# Minibinder mutations against acid stress protein IbaG

The target was the acid stress protein IbaG from Gammaproteobacteria.

Target sequence: MLGFASPCSSQLRTIPRLSNAVVSVNGMGMQVELIEQRLLEHFPSSDVKVNGDGSHFDVRVVSAAFLDLRAVKRQQLVYAAVNDWIKDGSLHAINIKALTPDEAQP

Starting binder sequence: SITLTIIREGDVITIIIRLDDGRTYVFTLENGRIFFRKYNANGETTEIREARKKAQEVLDDEVYELLKEFYRRLESA

Predicted starting complex, target first:
Amino acid sequence: MLGFASPCSSQLRTIPRLSNAVVSVNGMGMQVELIEQRLLEHFPSSDVKVNGDGSHFDVRVVSAAFLDLRAVKRQQLVYAAVNDWIKDGSLHAINIKALTPDEAQP
Amino acid sequence: SITLTIIREGDVITIIIRLDDGRTYVFTLENGRIFFRKYNANGETTEIREARKKAQEVLDDEVYELLKEFYRRLESA
């Protein structure tokens, strides 16, 4: 049972990383939506944007919860939310940016 | 703000910390050993070394605390 209708085939404009997505269906490997969902669970009411190709992911979390926290502490909080995936190898590479709403303004 | 990148390739973990002022720290953790490289804002590398005990001497306090927390979590895994 796949569960998904192959979102990688409908979403991709470049295909070279399809094999990573396929590897992980359970399997399907790490997906943008999984990371986004996990981060929203840990940072409710935040602005979470996740981009990635199945192997490398860019994560941007904008949250008022980061107010009064040093940037290093913010990074620790985001890392902690996905640490289990880093430890078991499901998440191979992640780039984290954690901002307050003020820092996210242009 | 800072940007943190974590890359795990088998037994090698690379941690990249990019500061707002353009400085970049790259730490490679392999088999209980730590290698690090520091890049100035203009991209010049200043050091590559095995420096577990010396990391505190070359890092800003905030970066050092981040690394202490990551070491703790990585070692406990």

All structures and binding outcomes described here were computed predictions, and none was measured experimentally.

## R73T

The starting design served as the first reference, the design to beat. In its second helix, R73 lay against the target's Y79 and A80. Replacing it with threonine left predicted affinity about the same. T73 still reached Y79 but not A80, suggesting that the A80 contact mattered little here. The mutation was not kept.

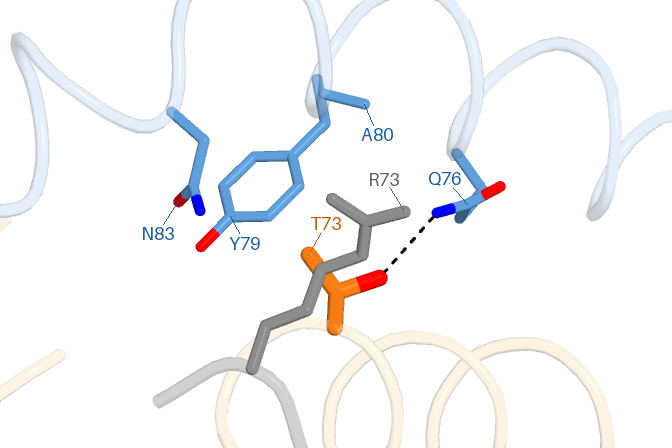
Binder mutation R73T near target Q76, Y79, A80 and N83, with the old side chain gray, the new one orange and target residues blue. The close-ups each come from a single predicted structure, whose polar contacts are dashed; the discussion ignores those that don't recur across predictions.

## F70V

F70, in the same binder helix, rested on the target's Y79. The valine mutant was predicted to bind more tightly and became the reference. V70 kept that contact and added a hydrogen bond to Y79 involving the backbone, while binder L66 gained contact with target Q75 and binder L74 with target I86. The smaller hydrophobic side chain may have let the helix settle closer.

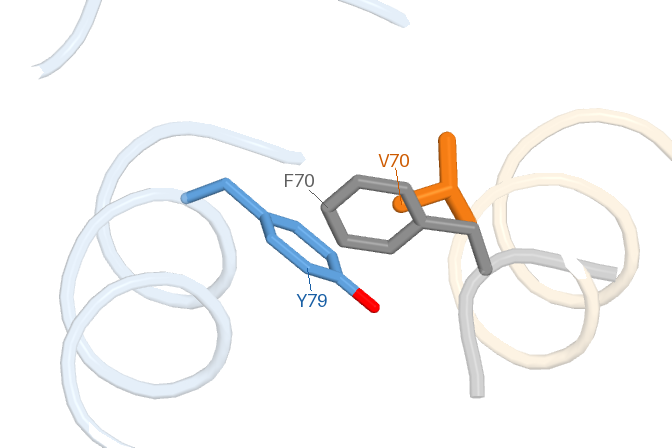
Binder mutation F70V beside target Y79.

## L4Y + A77W

L4, in the binder's first strand, touched target Q75 and I96 and formed a backbone hydrogen bond with I96. A77, at the binder's C-terminus, only grazed target K87. Together, these mutations were predicted to impair binding severely and were discarded. The mutant could not be placed reliably on the target. Tyrosine may have crowded the paired strands, although its effect could not be separated from the tryptophan's.

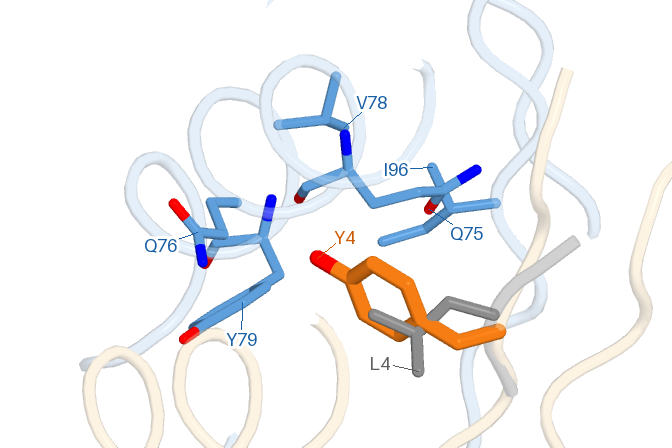
L4Y with target Q75, Q76, V78, Y79 and I96, the mutant superimposed on the earlier design's pose.

## I2M

Near the start of the binder's first strand, I2 contacted target A71 and made a hydrogen bond to Q75 through the backbone. Methionine made no appreciable difference to predicted binding and was not adopted. M2 retained both interactions and also lay against target V72 and Q75, so a wider reach did not evidently bring a benefit.

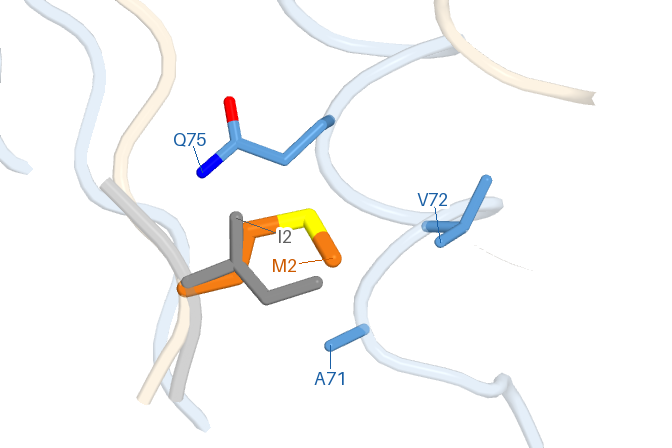
I2M with target A71, V72 and Q75, the old binder superimposed on the new pose.

## E9Y

Further along that strand, binder E9 leaned on the target's H92. With tyrosine there, predicted affinity decreased, and the reference stood. No dependable binding pose emerged. Glutamate may have suited the polar histidine better than a bulky, uncharged ring did.

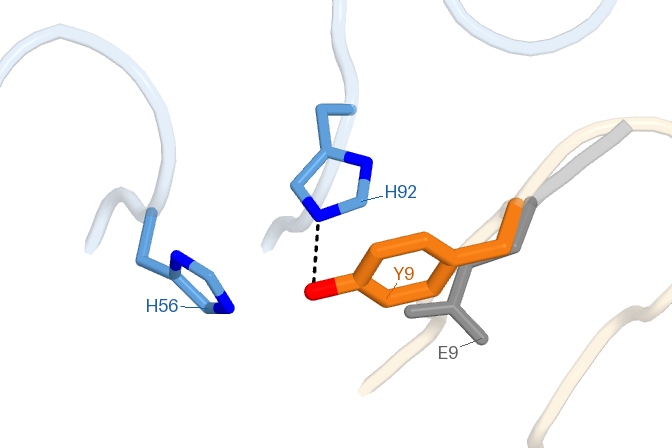
E9Y near target H56 and H92.

## E9F

This mutant replaced the same binder glutamate, next to target H92, with phenylalanine. It was predicted to bind worse and was dropped. Its placement was also uncertain. Since rings with and without a hydroxyl fared alike, the likelier cause was their bulk or the loss of the carboxylate.

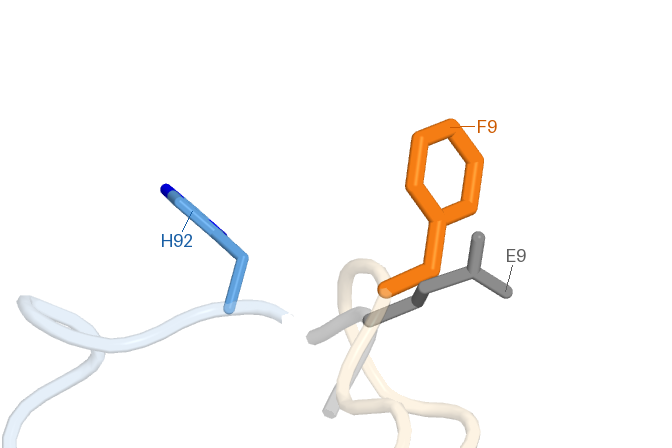
E9F beside target H92.

## I6W + R8T

In the binder's first strand, I6 nestled against target Y79 and I86 and paired its backbone with I94, while R8 paired with target H92. The double mutant was predicted to bind far more weakly and was set aside. It had no trustworthy pose. Tryptophan may have been too large for the space between Y79 and I86, but removing the arginine could also have contributed.

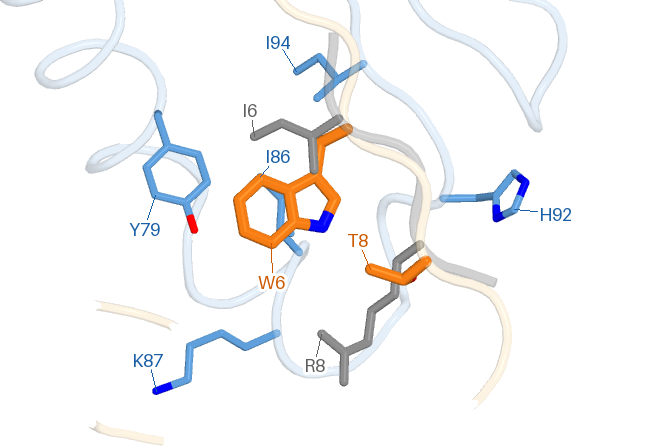
I6W + R8T with target Y79, I86, K87, H92 and I94.

## L4W + R73Y

Binder L4 contacted target Q75 and I96, and binder R73 contacted target Y79. Introducing both aromatics was expected to reduce affinity sharply, so neither was kept. The model found no convincing arrangement for the complex. This echoed L4Y + A77W and pointed to limited room at position 4, though neither aromatic was tested there alone.

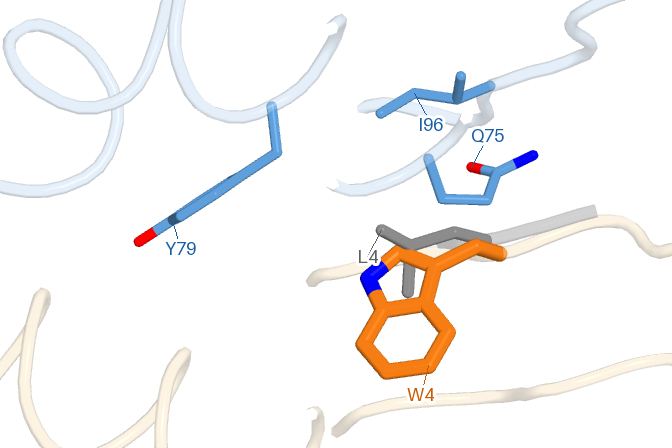
L4W with target Q75, Y79 and I96.

## T3E + I6V

T3, in the binder's first strand, only brushed target Q75, N95, I96 and K97, whereas I6 sat against target Y79 and I86 and paired with I94. Predicted affinity increased, and this mutant became the reference.

E3 hydrogen-bonded to target N95 and lay along N95 and K97, where the lysine's positive charge plausibly favored an acid. V6 preserved the isoleucine's contacts with a smaller, equally strand-friendly side chain. Elsewhere, binder R8 gained contact with target I86, and binder E65 formed a salt bridge with target R70 and a hydrogen bond to Q76 involving the backbone. Binder L66 lost target V72. These shifts suggested a small repositioning of the binder, for which neither mutation could be credited individually.

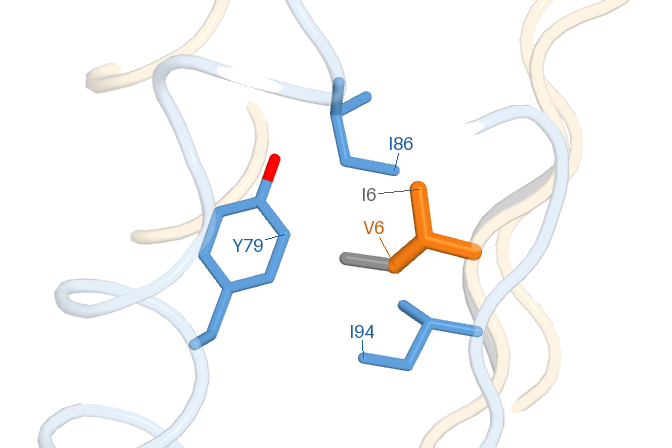
I6V with target Y79, I86 and I94.

## V6N

The binder's new V6 touched target Y79 and I86, with its backbone bonded to I94. Asparagine was predicted to impair binding greatly, and valine stayed. The mutant's pose could not be established. Because the two residues are similar in size, the likely problem was a polar amide in a hydrophobic site, perhaps compounded by asparagine's weaker preference for strands.

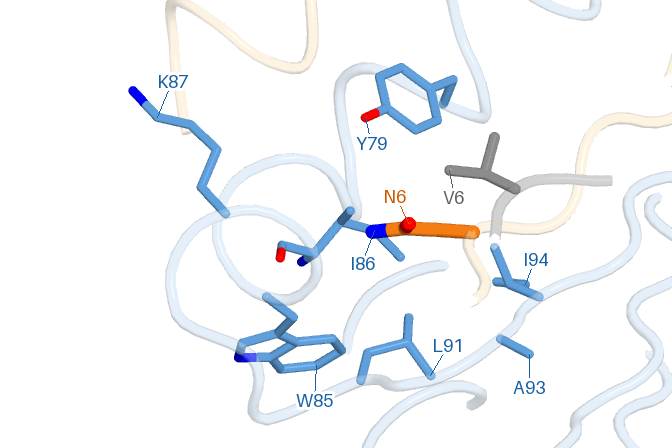
V6N with target Y79, W85, I86, K87, L91, A93 and I94, the mutant superimposed on the earlier design's pose.

## L4M

In this reference, binder L4 lay against target Q75 and Y79 and paired with I96. The methionine mutant was predicted to bind about equally well and was not taken forward. M4 lost the Q75 contact but kept Y79 and the backbone pairing. A flexible aliphatic chain apparently fitted where rigid rings may not have.

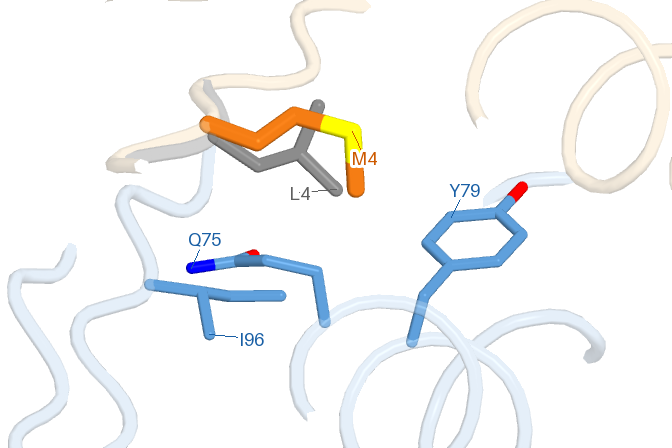
L4M with target Q75, Y79 and I96.

## A77Q

The binder's terminal A77 had only a glancing contact with target K87. Predicted affinity was essentially unchanged by glutamine, so alanine remained. Q77 made no persistent contact with the target, consistent with a position on the fringe of the interface.

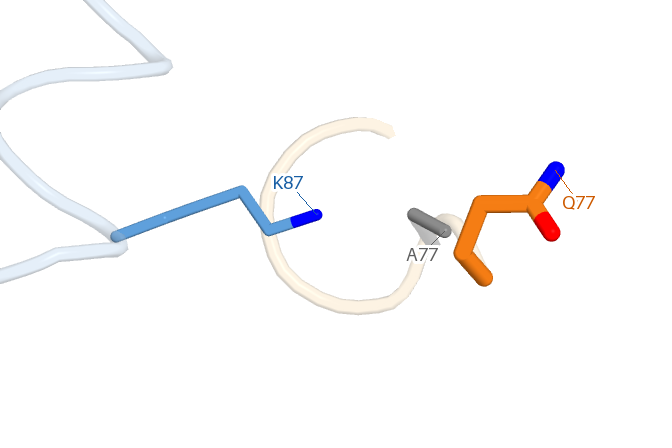
A77Q near target K87.

## D60E

D60 sat in a binder loop and had no lasting contact with the target. Lengthening it to glutamate was predicted to be neutral for binding, and the reference was retained. E60 did not engage the target either, which probably explained why this charge-preserving change mattered so little.

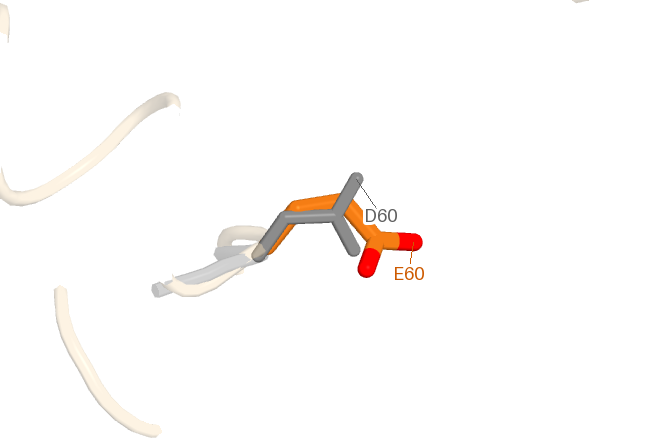
D60E, with no target residue near enough to be drawn.

## E69Y

E69, in the binder's second helix, touched target Q76. Tyrosine was expected to enhance affinity, and the mutant took over as the reference. Y69 reached both Q76 and Y79, probably offering a broader surface to the target's helix. Binder E65 gained contact with target V72 but lost its hydrogen bond to Q76, and binder R73 drew away from target Y79 and A80.

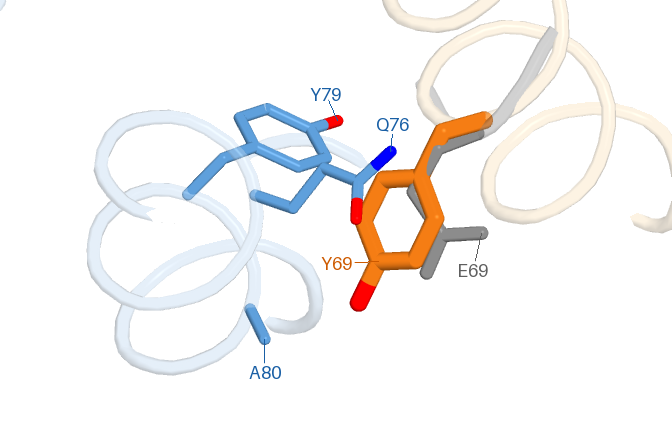
E69Y with target Q76, Y79 and A80.

## R73T with Y69 present

Binder R73 now only skimmed target Y79, A80, N83 and K87. This time threonine was predicted to impair binding, and arginine was kept. T73 formed a hydrogen bond with target N83, but binder L4 lost contact with target Y79 and binder V6 with target I86. The new bond may not have compensated for looser packing along the strand. Since R73T had been neutral in the starting design, its effect seemed to depend on the mutations made in between.

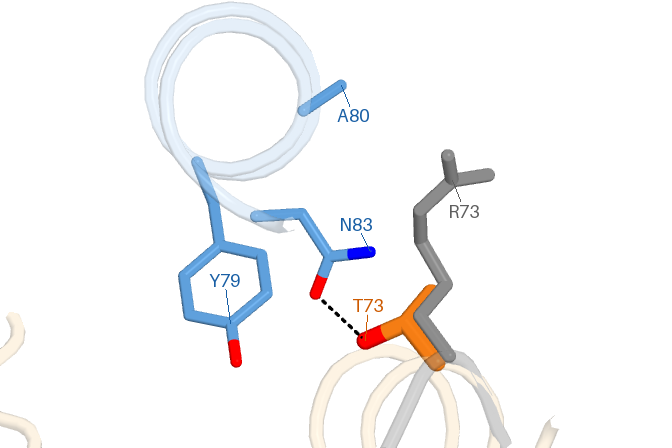
R73T with target Y79, A80 and N83.

## I2M + L4M

Binder I2 contacted target A71, V72 and Q75, while binder L4 touched target Q75 and Y79 and paired with I96. The two methionines left predicted binding about level and were not adopted. M2 kept the isoleucine's contacts, M4 lost Q75, and binder Y69 lost target Y79. As in the single mutants, methionine appeared tolerable without offering an advantage.

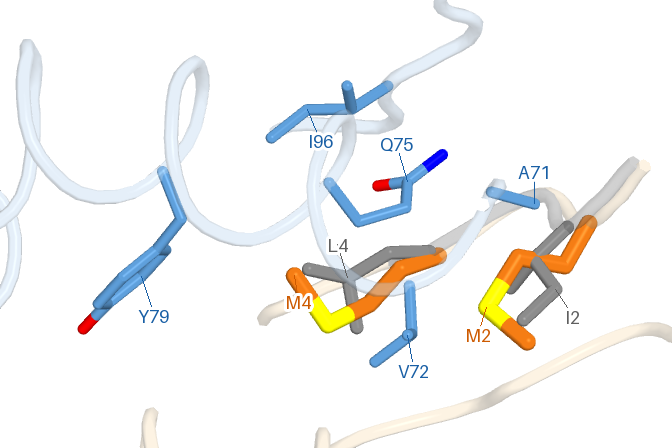
I2M + L4M with target A71, V72, Q75, Y79 and I96.

## The final design

The best design carried T3E + I6V + E69Y + F70V. It was predicted to bind far better than the starting design, and its interface was modelled with confidence.

Final binder sequence: SIELTVIREGDVITIIIRLDDGRTYVFTLENGRIFFRKYNANGETTEIREARKKAQEVLDDEVYELLKYVYRRLESA

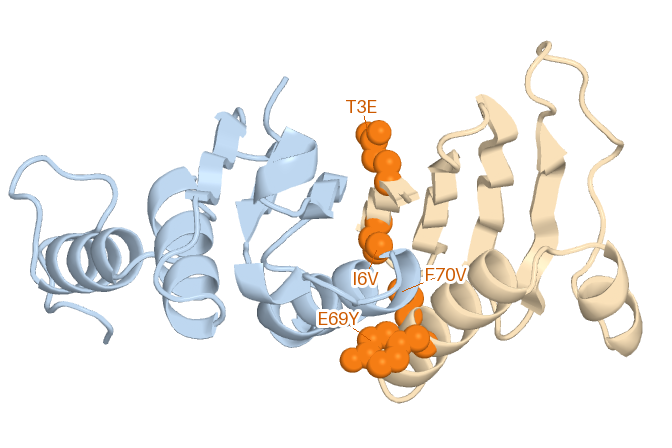
The whole final complex, with the target pale blue, the binder pale orange and side chains that differ from the start as orange spheres.

## What IbaG wants from a binder

The predictions favored a strand paired along the target's edge, with binder positions 4, 6 and 8 bonding through the backbone to target I96, I94 and H92. Position 6 suited a compact, branched hydrophobic residue, valine or isoleucine, against target Y79 and I86. Position 4 accepted leucine or methionine, and position 2 isoleucine or methionine. Polar residues completed the strand in the best design: binder E3 by target N95 and K97, T5 by N95, R8 by the backbone of I86 and K87, and E9 by H92.

In the binder's second helix, the predictions favored tyrosine at 69 and valine at 70, both against target Y79. Around them, binder E65 paired with target R70, L66 met Q75, and L74 covered I86 and K87. Arginine was preferable to threonine at 73 in the final design, while D60E and A77Q offered no predicted gain.

The changes to avoid were asparagine at binder position 6 and aromatics at 9. Large rings at 4 and 6 also looked unfavorable, although they were only tested alongside other mutations.